# Reshaping a minibinder's interface with a MarR-type protein

The starting design was a minibinder of 78 residues, modelled against an HTH MarR-type domain-containing protein. All structures and binding outcomes described here were computed, and none came from an experiment.

Target sequence: MKVNTGAGRGETRDPSDTAQLAYDLRLAMGRVTRRLRQAHAVGDVNLSGVSVLSRLSNDGPDTPTALAEMERVRPQAMASTLTLLEQRGLIGRSPDPADGRRSIVAITDEGRTMLAERRSESVHRLGAVLEEFTADERAALAAALPLLDRLAEQL

Starting binder sequence: GKPMTKLERLIERLENHYREKYGDDDPIVKKLKLIKDFFPPSEIPDDEFPVDEDAFDIDNLEQVKNLFYRFDAIAENL

Predicted structure:
């Protein structure tokens, strides 16, 4: 049963309704985001590694010193992250052409594949949950997507 | 209780600094609030998201933007 008084605060469109919607939407998106982030299993690349791989993928090769500065981490923390990524074949090293004593770190094809698989895994997890929704519920979510795009553009 | 993470301390310092200086409507304050909603720093251990909090210059906008880039990179690859 729909309870709509038009006068009650439960169904009203006063200014606080917009504020409440904004709060609820932010909370809901945060909850989904945390569940997707946390779903990646033990032994996966940690958040520092994901950040470094994404930076190398988007911005190209760089030195460990520059990466540590941009990521705002101590050199030893960056060295540890890079060692783990290299051990997994996700980055490679080569001599810096400008200074052969330094190395240049670059993402590998395996590293790009890992990032793509991480995103694909999240899509599959969402899809599995959405399969248990009704067709009307999936349609409601699909109709909201252009609105979310507008929010992202205008924020 | 449980000790704060380094990221948690850094986010708190940044939010307090920019809110006190420019108010709640400042874009940096708004971004920090969004980060806390999507990546609650109390849930992120120090070895998962290391930061050099002692060397962080909270008045340096380039450093703040670089920190935000890290979160954007993670969000792009959820």

The binder met the target with its second helix, its third helix and the long loop between them. On the second helix, Asp37 formed a salt bridge with target Arg26, and Phe38 lay against target Met29, Gly30 and Thr33. The loop ran past target Asn46 to Ser48 and on to target Arg72 to Arg74. On the third helix, Arg70 paired with target Glu71, and Asn77 hydrogen-bonded to target Ser54, Arg118 and Arg119.

Each trial made one or two replacements in the running best, the most favorably predicted design up to that point, and was compared with it.

## The long loop and the second helix

In trial 1, the model output for Pro50→Ser, in the loop, was improved binding to the target. Proline had rested against target Ser48, Val73 and Ala77. Serine exchanged that packing for a backbone hydrogen bond to target Ser48, which also gained a hydrogen bond from binder Arg70. Serine has the backbone NH that proline lacks and is more flexible, which may have suited this polar spot. Ser50 was carried forward.

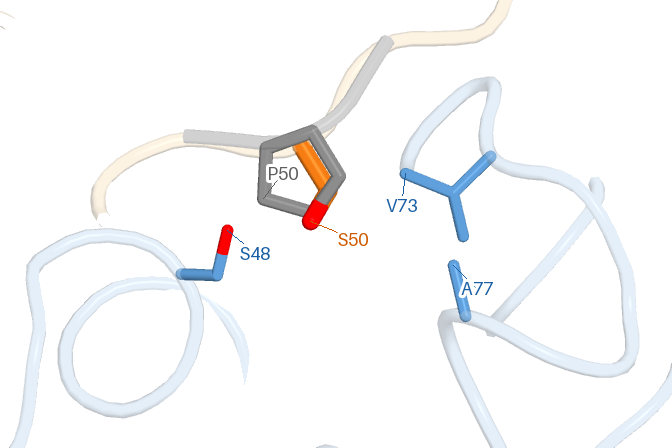
Pro50→Ser beside target Ser48, Val73 and Ala77, with the old side chain gray, the new one orange and target residues blue. In every panel, a dashed line is a polar contact in that particular model; the text counts only contacts that most of the models share.

Trial 2 combined the loop replacements Pro40→Glu and Glu43→Leu, and predicted affinity fell sharply. Glu40 added a salt bridge to target Arg34, while Leu43 only grazed that residue. Farther along, binder Asp54 lost its salt bridge to target Arg74. Losing the proline's rigidity or the charge at position 43 could have outweighed the new pairing, but the trial did not separate them.

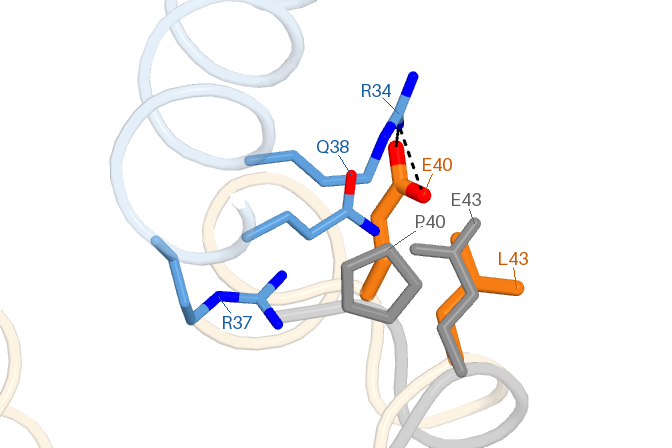
Pro40→Glu and Glu43→Leu with target Arg34, Arg37 and Gln38.

In trial 3, the Phe56→Arg variant was predicted to bind far less tightly than the running best. This loop phenylalanine had lain against target Arg72, and the variant could not be placed reliably. An aromatic ring can pair favorably with arginine, whereas a second positive charge was probably repelled.

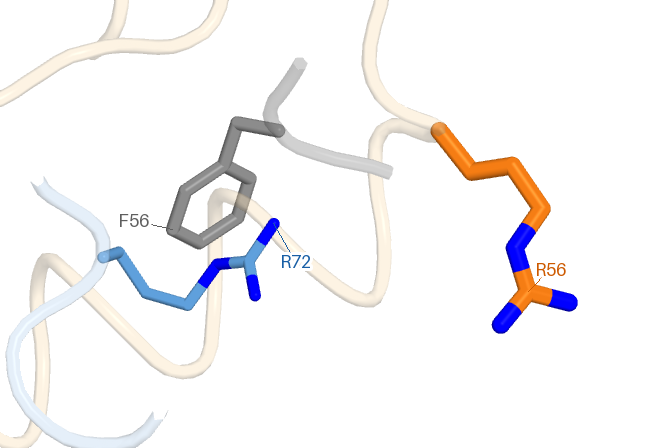
Phe56→Arg near target Arg72, with the variant laid onto the earlier design's pose.

For Asp37→Glu in trial 4, the model returned essentially unaltered binding. Both acids reached from the second helix to form a salt bridge with target Arg26, although a backbone hydrogen bond to target Arg34 disappeared. The flexible arginine apparently accommodated either length. Asp37 stayed.

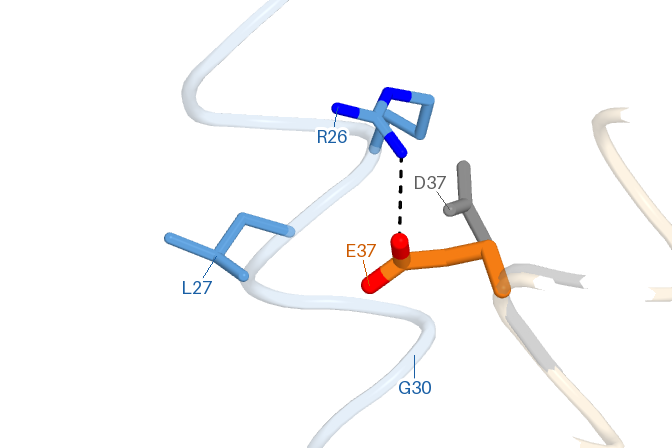
Asp37→Glu with target Arg26, Leu27 and Gly30.

## The loop and the face of the third helix

As a result of Asp47→Glu and Asn66→Glu in trial 5, predicted affinity increased. Loop position 47 kept its backbone hydrogen bond to target Asn46. On the third helix, Asn66 had hardly reached target Arg55 and Met70, whereas Glu66 formed a salt bridge with the arginine and leaned on the methionine. That charge pairing was a plausible contributor, though neither replacement was tested alone. Both entered the running best.

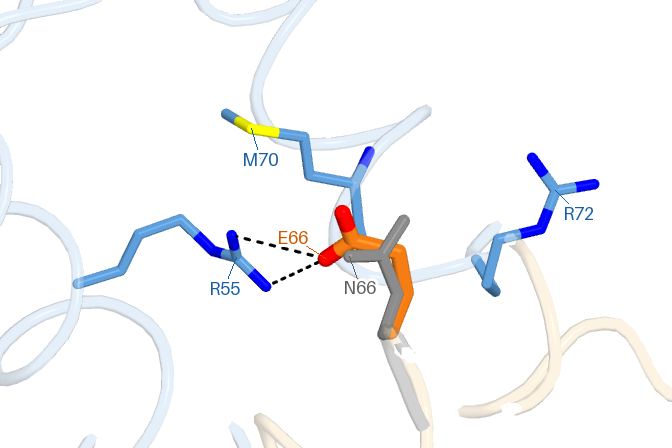
Asn66→Glu with target Arg55, Met70 and Arg72.

The Glu43→Asp variant of trial 6 was computed to bind about as tightly as the running best. The loop glutamate had skimmed target Arg34, Arg37 and Gln38, and aspartate skimmed only Arg34. Keeping a negative charge near these arginines may have been enough. Glu43 was retained.

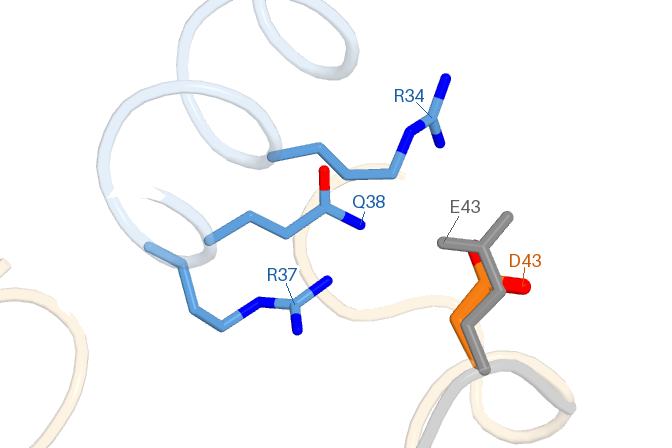
Glu43→Asp with target Arg34, Arg37 and Gln38.

In trial 7, the model output for Phe39→Met with Gln63→Arg was severely impaired binding. Methionine preserved the loop's contact with target Arg37. On the third helix, Arg63 still touched target Arg72 but now brought a like charge close to it. Repulsion was a likely cost, although losing the aromatic ring may also have mattered, since neighboring binder Phe38 lost contact with target Met29.

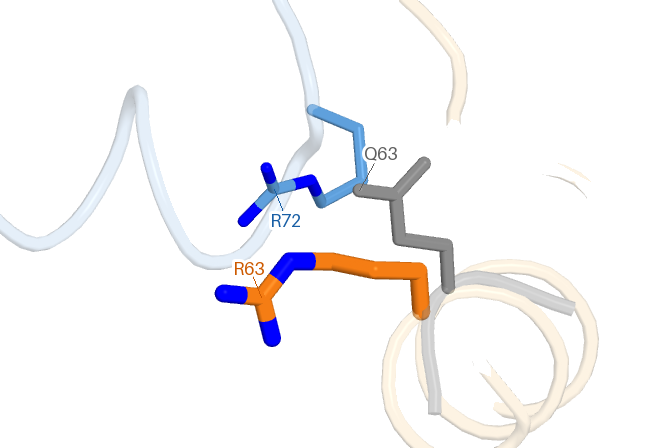
Gln63→Arg beside target Arg72.

With Glu66→Asn and Ala73→Val on the third helix in trial 8, predicted affinity decreased. Valine made fuller contact with target Ser54 than alanine had, but Asn66 gave up the salt bridge to target Arg55. This agreed with trial 5 in suggesting that an acid suited position 66, without excluding a penalty from valine, which is less favorable than alanine in a helix.

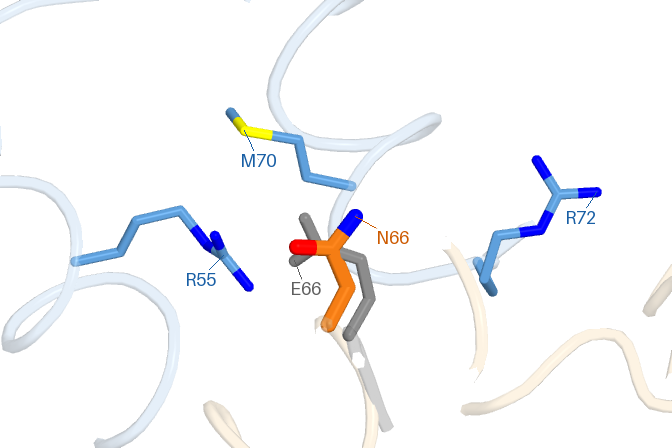
Glu66→Asn with target Arg55, Met70 and Arg72.

## The loop's acidic residues

In trial 9, the Asp52→Met variant was expected to bind less tightly than the running best. Methionine kept the backbone hydrogen bond with target Arg72 and lay along target Arg72, Val73 and Arg74, but it could not reproduce aspartate's salt bridge to Arg74. Extra nonpolar contact seemed a poor exchange for charge on this basic stretch.

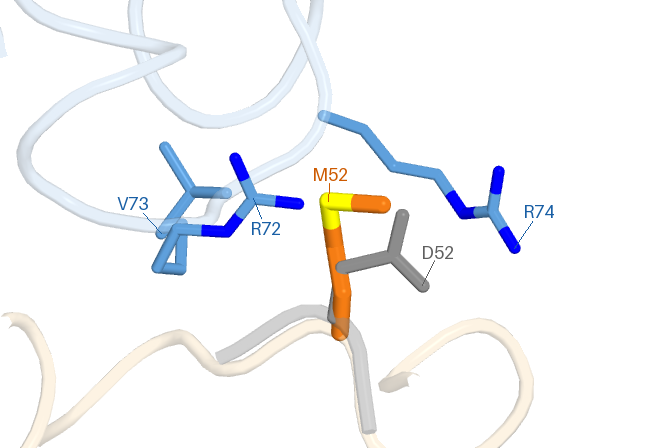
Asp52→Met with target Arg72, Val73 and Arg74.

For Glu47→Ile with Asp54→Asn in trial 10, the model indicated greatly impaired binding. Glu47 had made a backbone hydrogen bond to target Asn46, and Asp54 a salt bridge to target Arg74. No dependable arrangement emerged for the variant. Removing both acids probably weakened attraction to the arginine-rich site, but their shares of the loss were unknown.

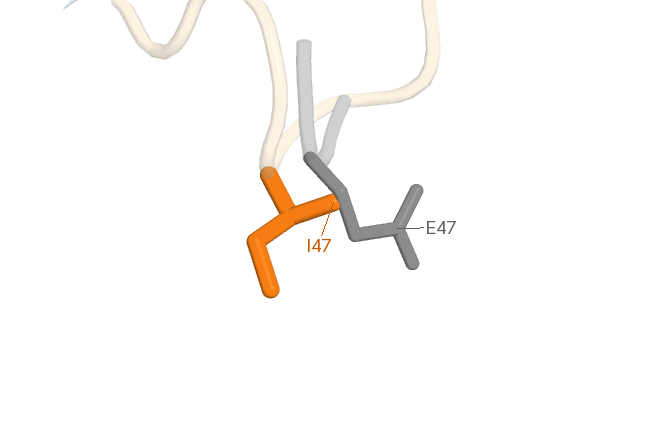
Glu47→Ile, with no target residue close enough to be drawn.

## The flanking helices

As a result of Asn77→Asp in trial 11, computed affinity dropped steeply. Near the end of the third helix, asparagine had touched target Leu115 and hydrogen-bonded to target Arg119, with its backbone bonded to target Arg118. The variant's position on the target was uncertain. An acid might look attractive beside arginines, but aspartate lacks the amide's hydrogen-bond donor and is costlier to bury, either of which could explain the loss.

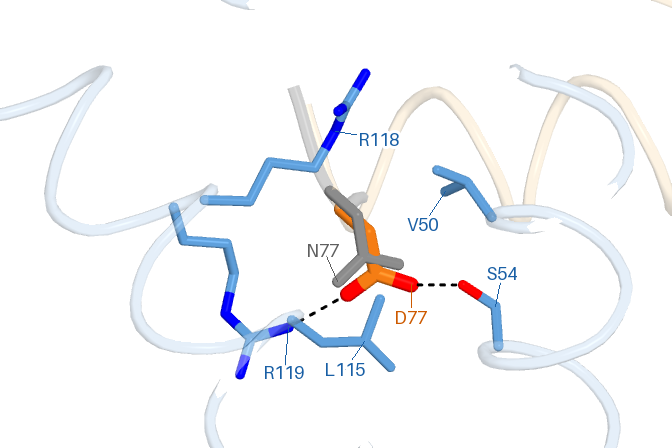
Asn77→Asp with target Val50, Ser54, Leu115, Arg118 and Arg119.

In trial 12, the modelled complex with the Leu34→Lys variant was far weaker than that with the running best. Leucine, on the second helix, had only brushed target Leu155, and lysine found no lasting partner. These contacts did not explain so large a loss. The new charge may have disturbed the binder's own fold or its attraction to the target.

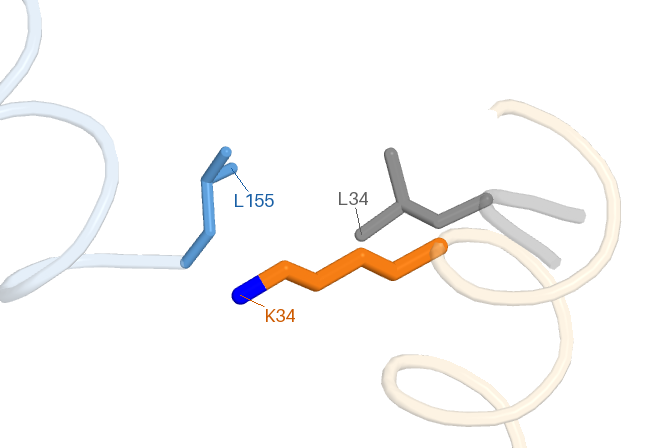
Leu34→Lys with target Leu155.

## The loop along target Arg34 to Ser48

The model output for Glu43→Lys in trial 13 was much poorer binding. Glutamate's faint contacts with target Arg34, Arg37 and Gln38 gave way to no consistent contact. Aspartate had been tolerated here and leucine had belonged to a losing pair, so negative charge appeared to matter even without close packing.

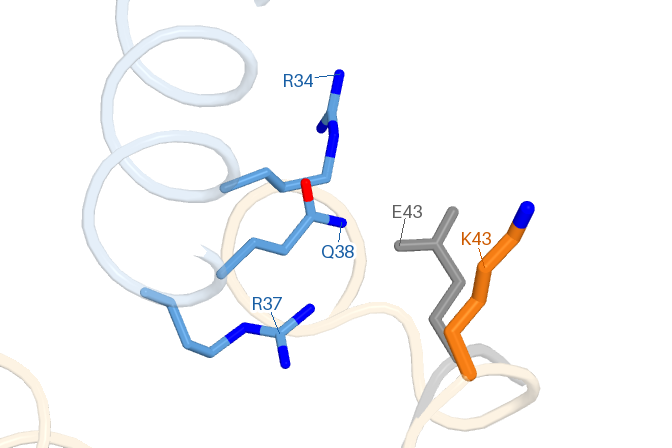
Glu43→Lys with target Arg34, Arg37 and Gln38.

With Ser50→Pro in trial 14, predicted affinity decreased greatly. Proline regained its contacts with target Ser48, Val73 and Ala77, but the hydrogen bonds from binder positions 50 and 70 to target Ser48 vanished. Binder Glu48 also stopped packing against target Leu47. This reversal of trial 1 supported the inference that the polar network was worth more than proline's packing.

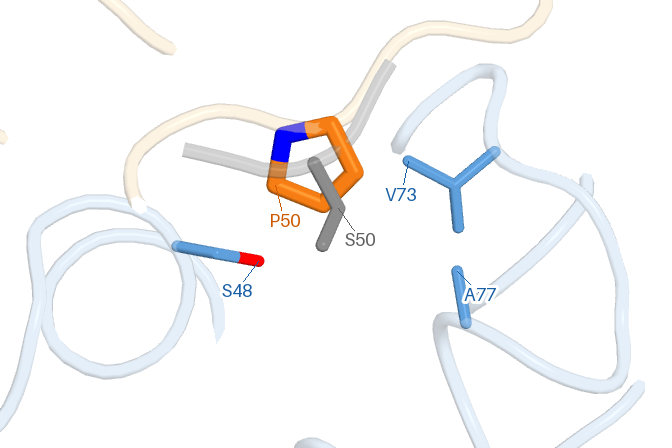
Ser50→Pro with target Ser48, Val73 and Ala77.

The trial 15 variant, carrying Glu48→Phe and Asp52→Trp, was predicted to bind far less tightly than the running best. Glu48 had paired backbone to backbone with target Leu47 and Ser48, and Asp52 with target Arg72 while also bridging to target Arg74. The variant had no trustworthy placement. Bulky rings in place of acids may have cost the loop both its fit and its charge complementarity.

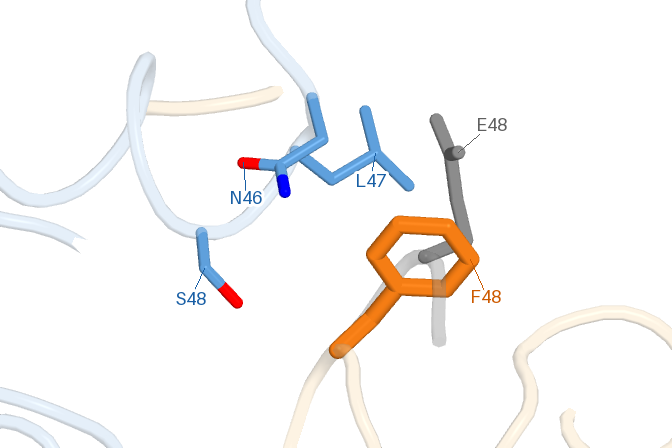
Glu48→Phe with target Asn46, Leu47 and Ser48.

## Around target Arg72 and Arg74

In trial 16, the model output for Leu61→Pro was improved binding. Neither residue, early in the third helix, made steady contact with the target, so the effect was presumably indirect. Binder Phe49 gained contact with target Leu47, and binder Ala55 a backbone hydrogen bond to target Arg72. Binder Asp52 now bonded to the backbone of target Arg74 instead of Arg72. Proline is often accommodated near the start of a helix and may have steadied the preceding loop. Pro61 was carried forward.

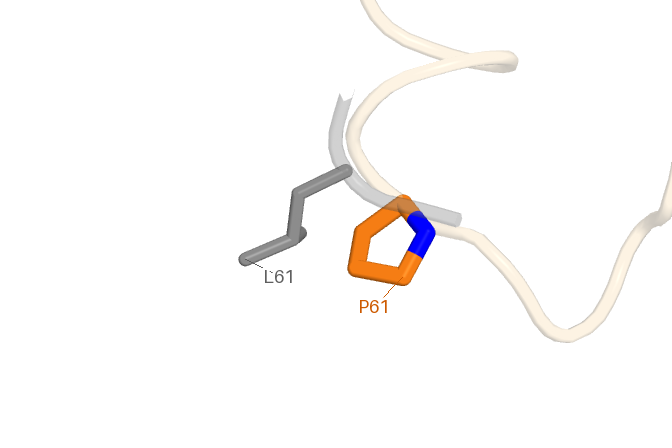
Leu61→Pro, with no target residue near enough to be drawn.

As a result of Glu43→Asp and Gln63→Thr in trial 17, predicted affinity declined. In the new running best, Glu43 both lay against target Arg34 and formed a salt bridge with it, and aspartate kept only the bridge. Thr63 still touched target Arg72 but lost glutamine's hydrogen bond. The neutral result of trial 6 pointed toward threonine as the cause, though only tentatively, because the contacts at position 43 had since changed.

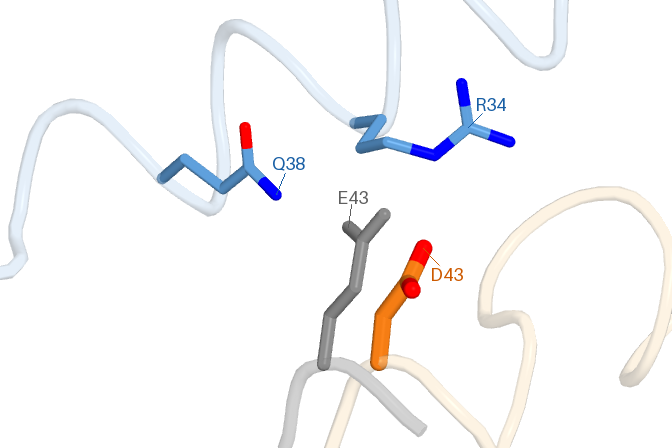
Glu43→Asp with target Arg34 and Gln38.

In trial 18, the variant with Asp37→Leu and Asp52→Ile was computed to bind much less tightly than the running best. Leu37 touched target Arg26 and Met29 but forfeited the salt bridge to Arg26. Ile52 lay along target Arg72 to Arg74, trading aspartate's hydrogen bond to the Arg74 backbone for a backbone bond with Arg72. Hydrophobic contact again seemed unable to replace acids facing arginines.

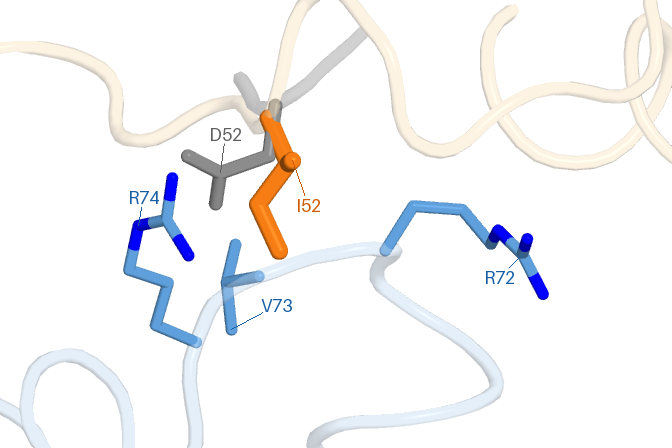
Asp52→Ile with target Arg72, Val73 and Arg74, with the old binder laid onto the new pose.

## The interface as a whole

The overall best was the design from trial 16, carrying Asp47→Glu, Pro50→Ser, Leu61→Pro and Asn66→Glu. It was predicted to bind far better than the starting design, and its interface was modelled with confidence.

Final binder sequence: GKPMTKLERLIERLENHYREKYGDDDPIVKKLKLIKDFFPPSEIPDEEFSVDEDAFDIDNPEQVKELFYRFDAIAENL

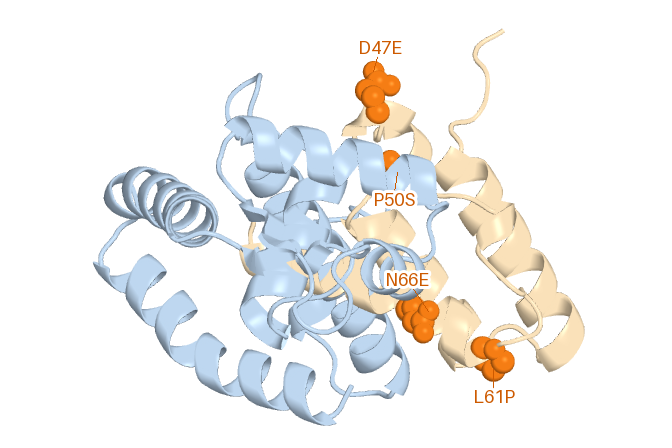
The whole final complex, with the target pale blue, the binder pale orange and the side chains that differ from the start as orange spheres.

The predictions favored a binder that met this target's arginines with acids. Either aspartate or glutamate served at binder position 37, facing target Arg26, and at position 43, near target Arg34, when changed alone. Aspartate was preferred at position 52, beside target Arg74. Glutamate at position 66 had support only from paired replacements, and in the final model it lay against target Arg72 without its earlier bridge to Arg55.

They also favored particular backbone shapes and neutral partners: serine at binder position 50 beside target Ser48, proline at 61 away from the interface, phenylalanine at 56 and probably glutamine at 63 against target Arg72, and asparagine at 77 by target Arg119. Binder Phe38, Ile44, Phe49, Ile74 and Leu78 supplied nonpolar packing, and Tyr69 and Arg70 supplied polar links, though none of these was varied.

The replacements to avoid, by these predictions, were positive charges at binder positions 34, 43, 56 and probably 63, hydrophobic side chains in place of the interface acids, proline at 50 and aspartate at 77.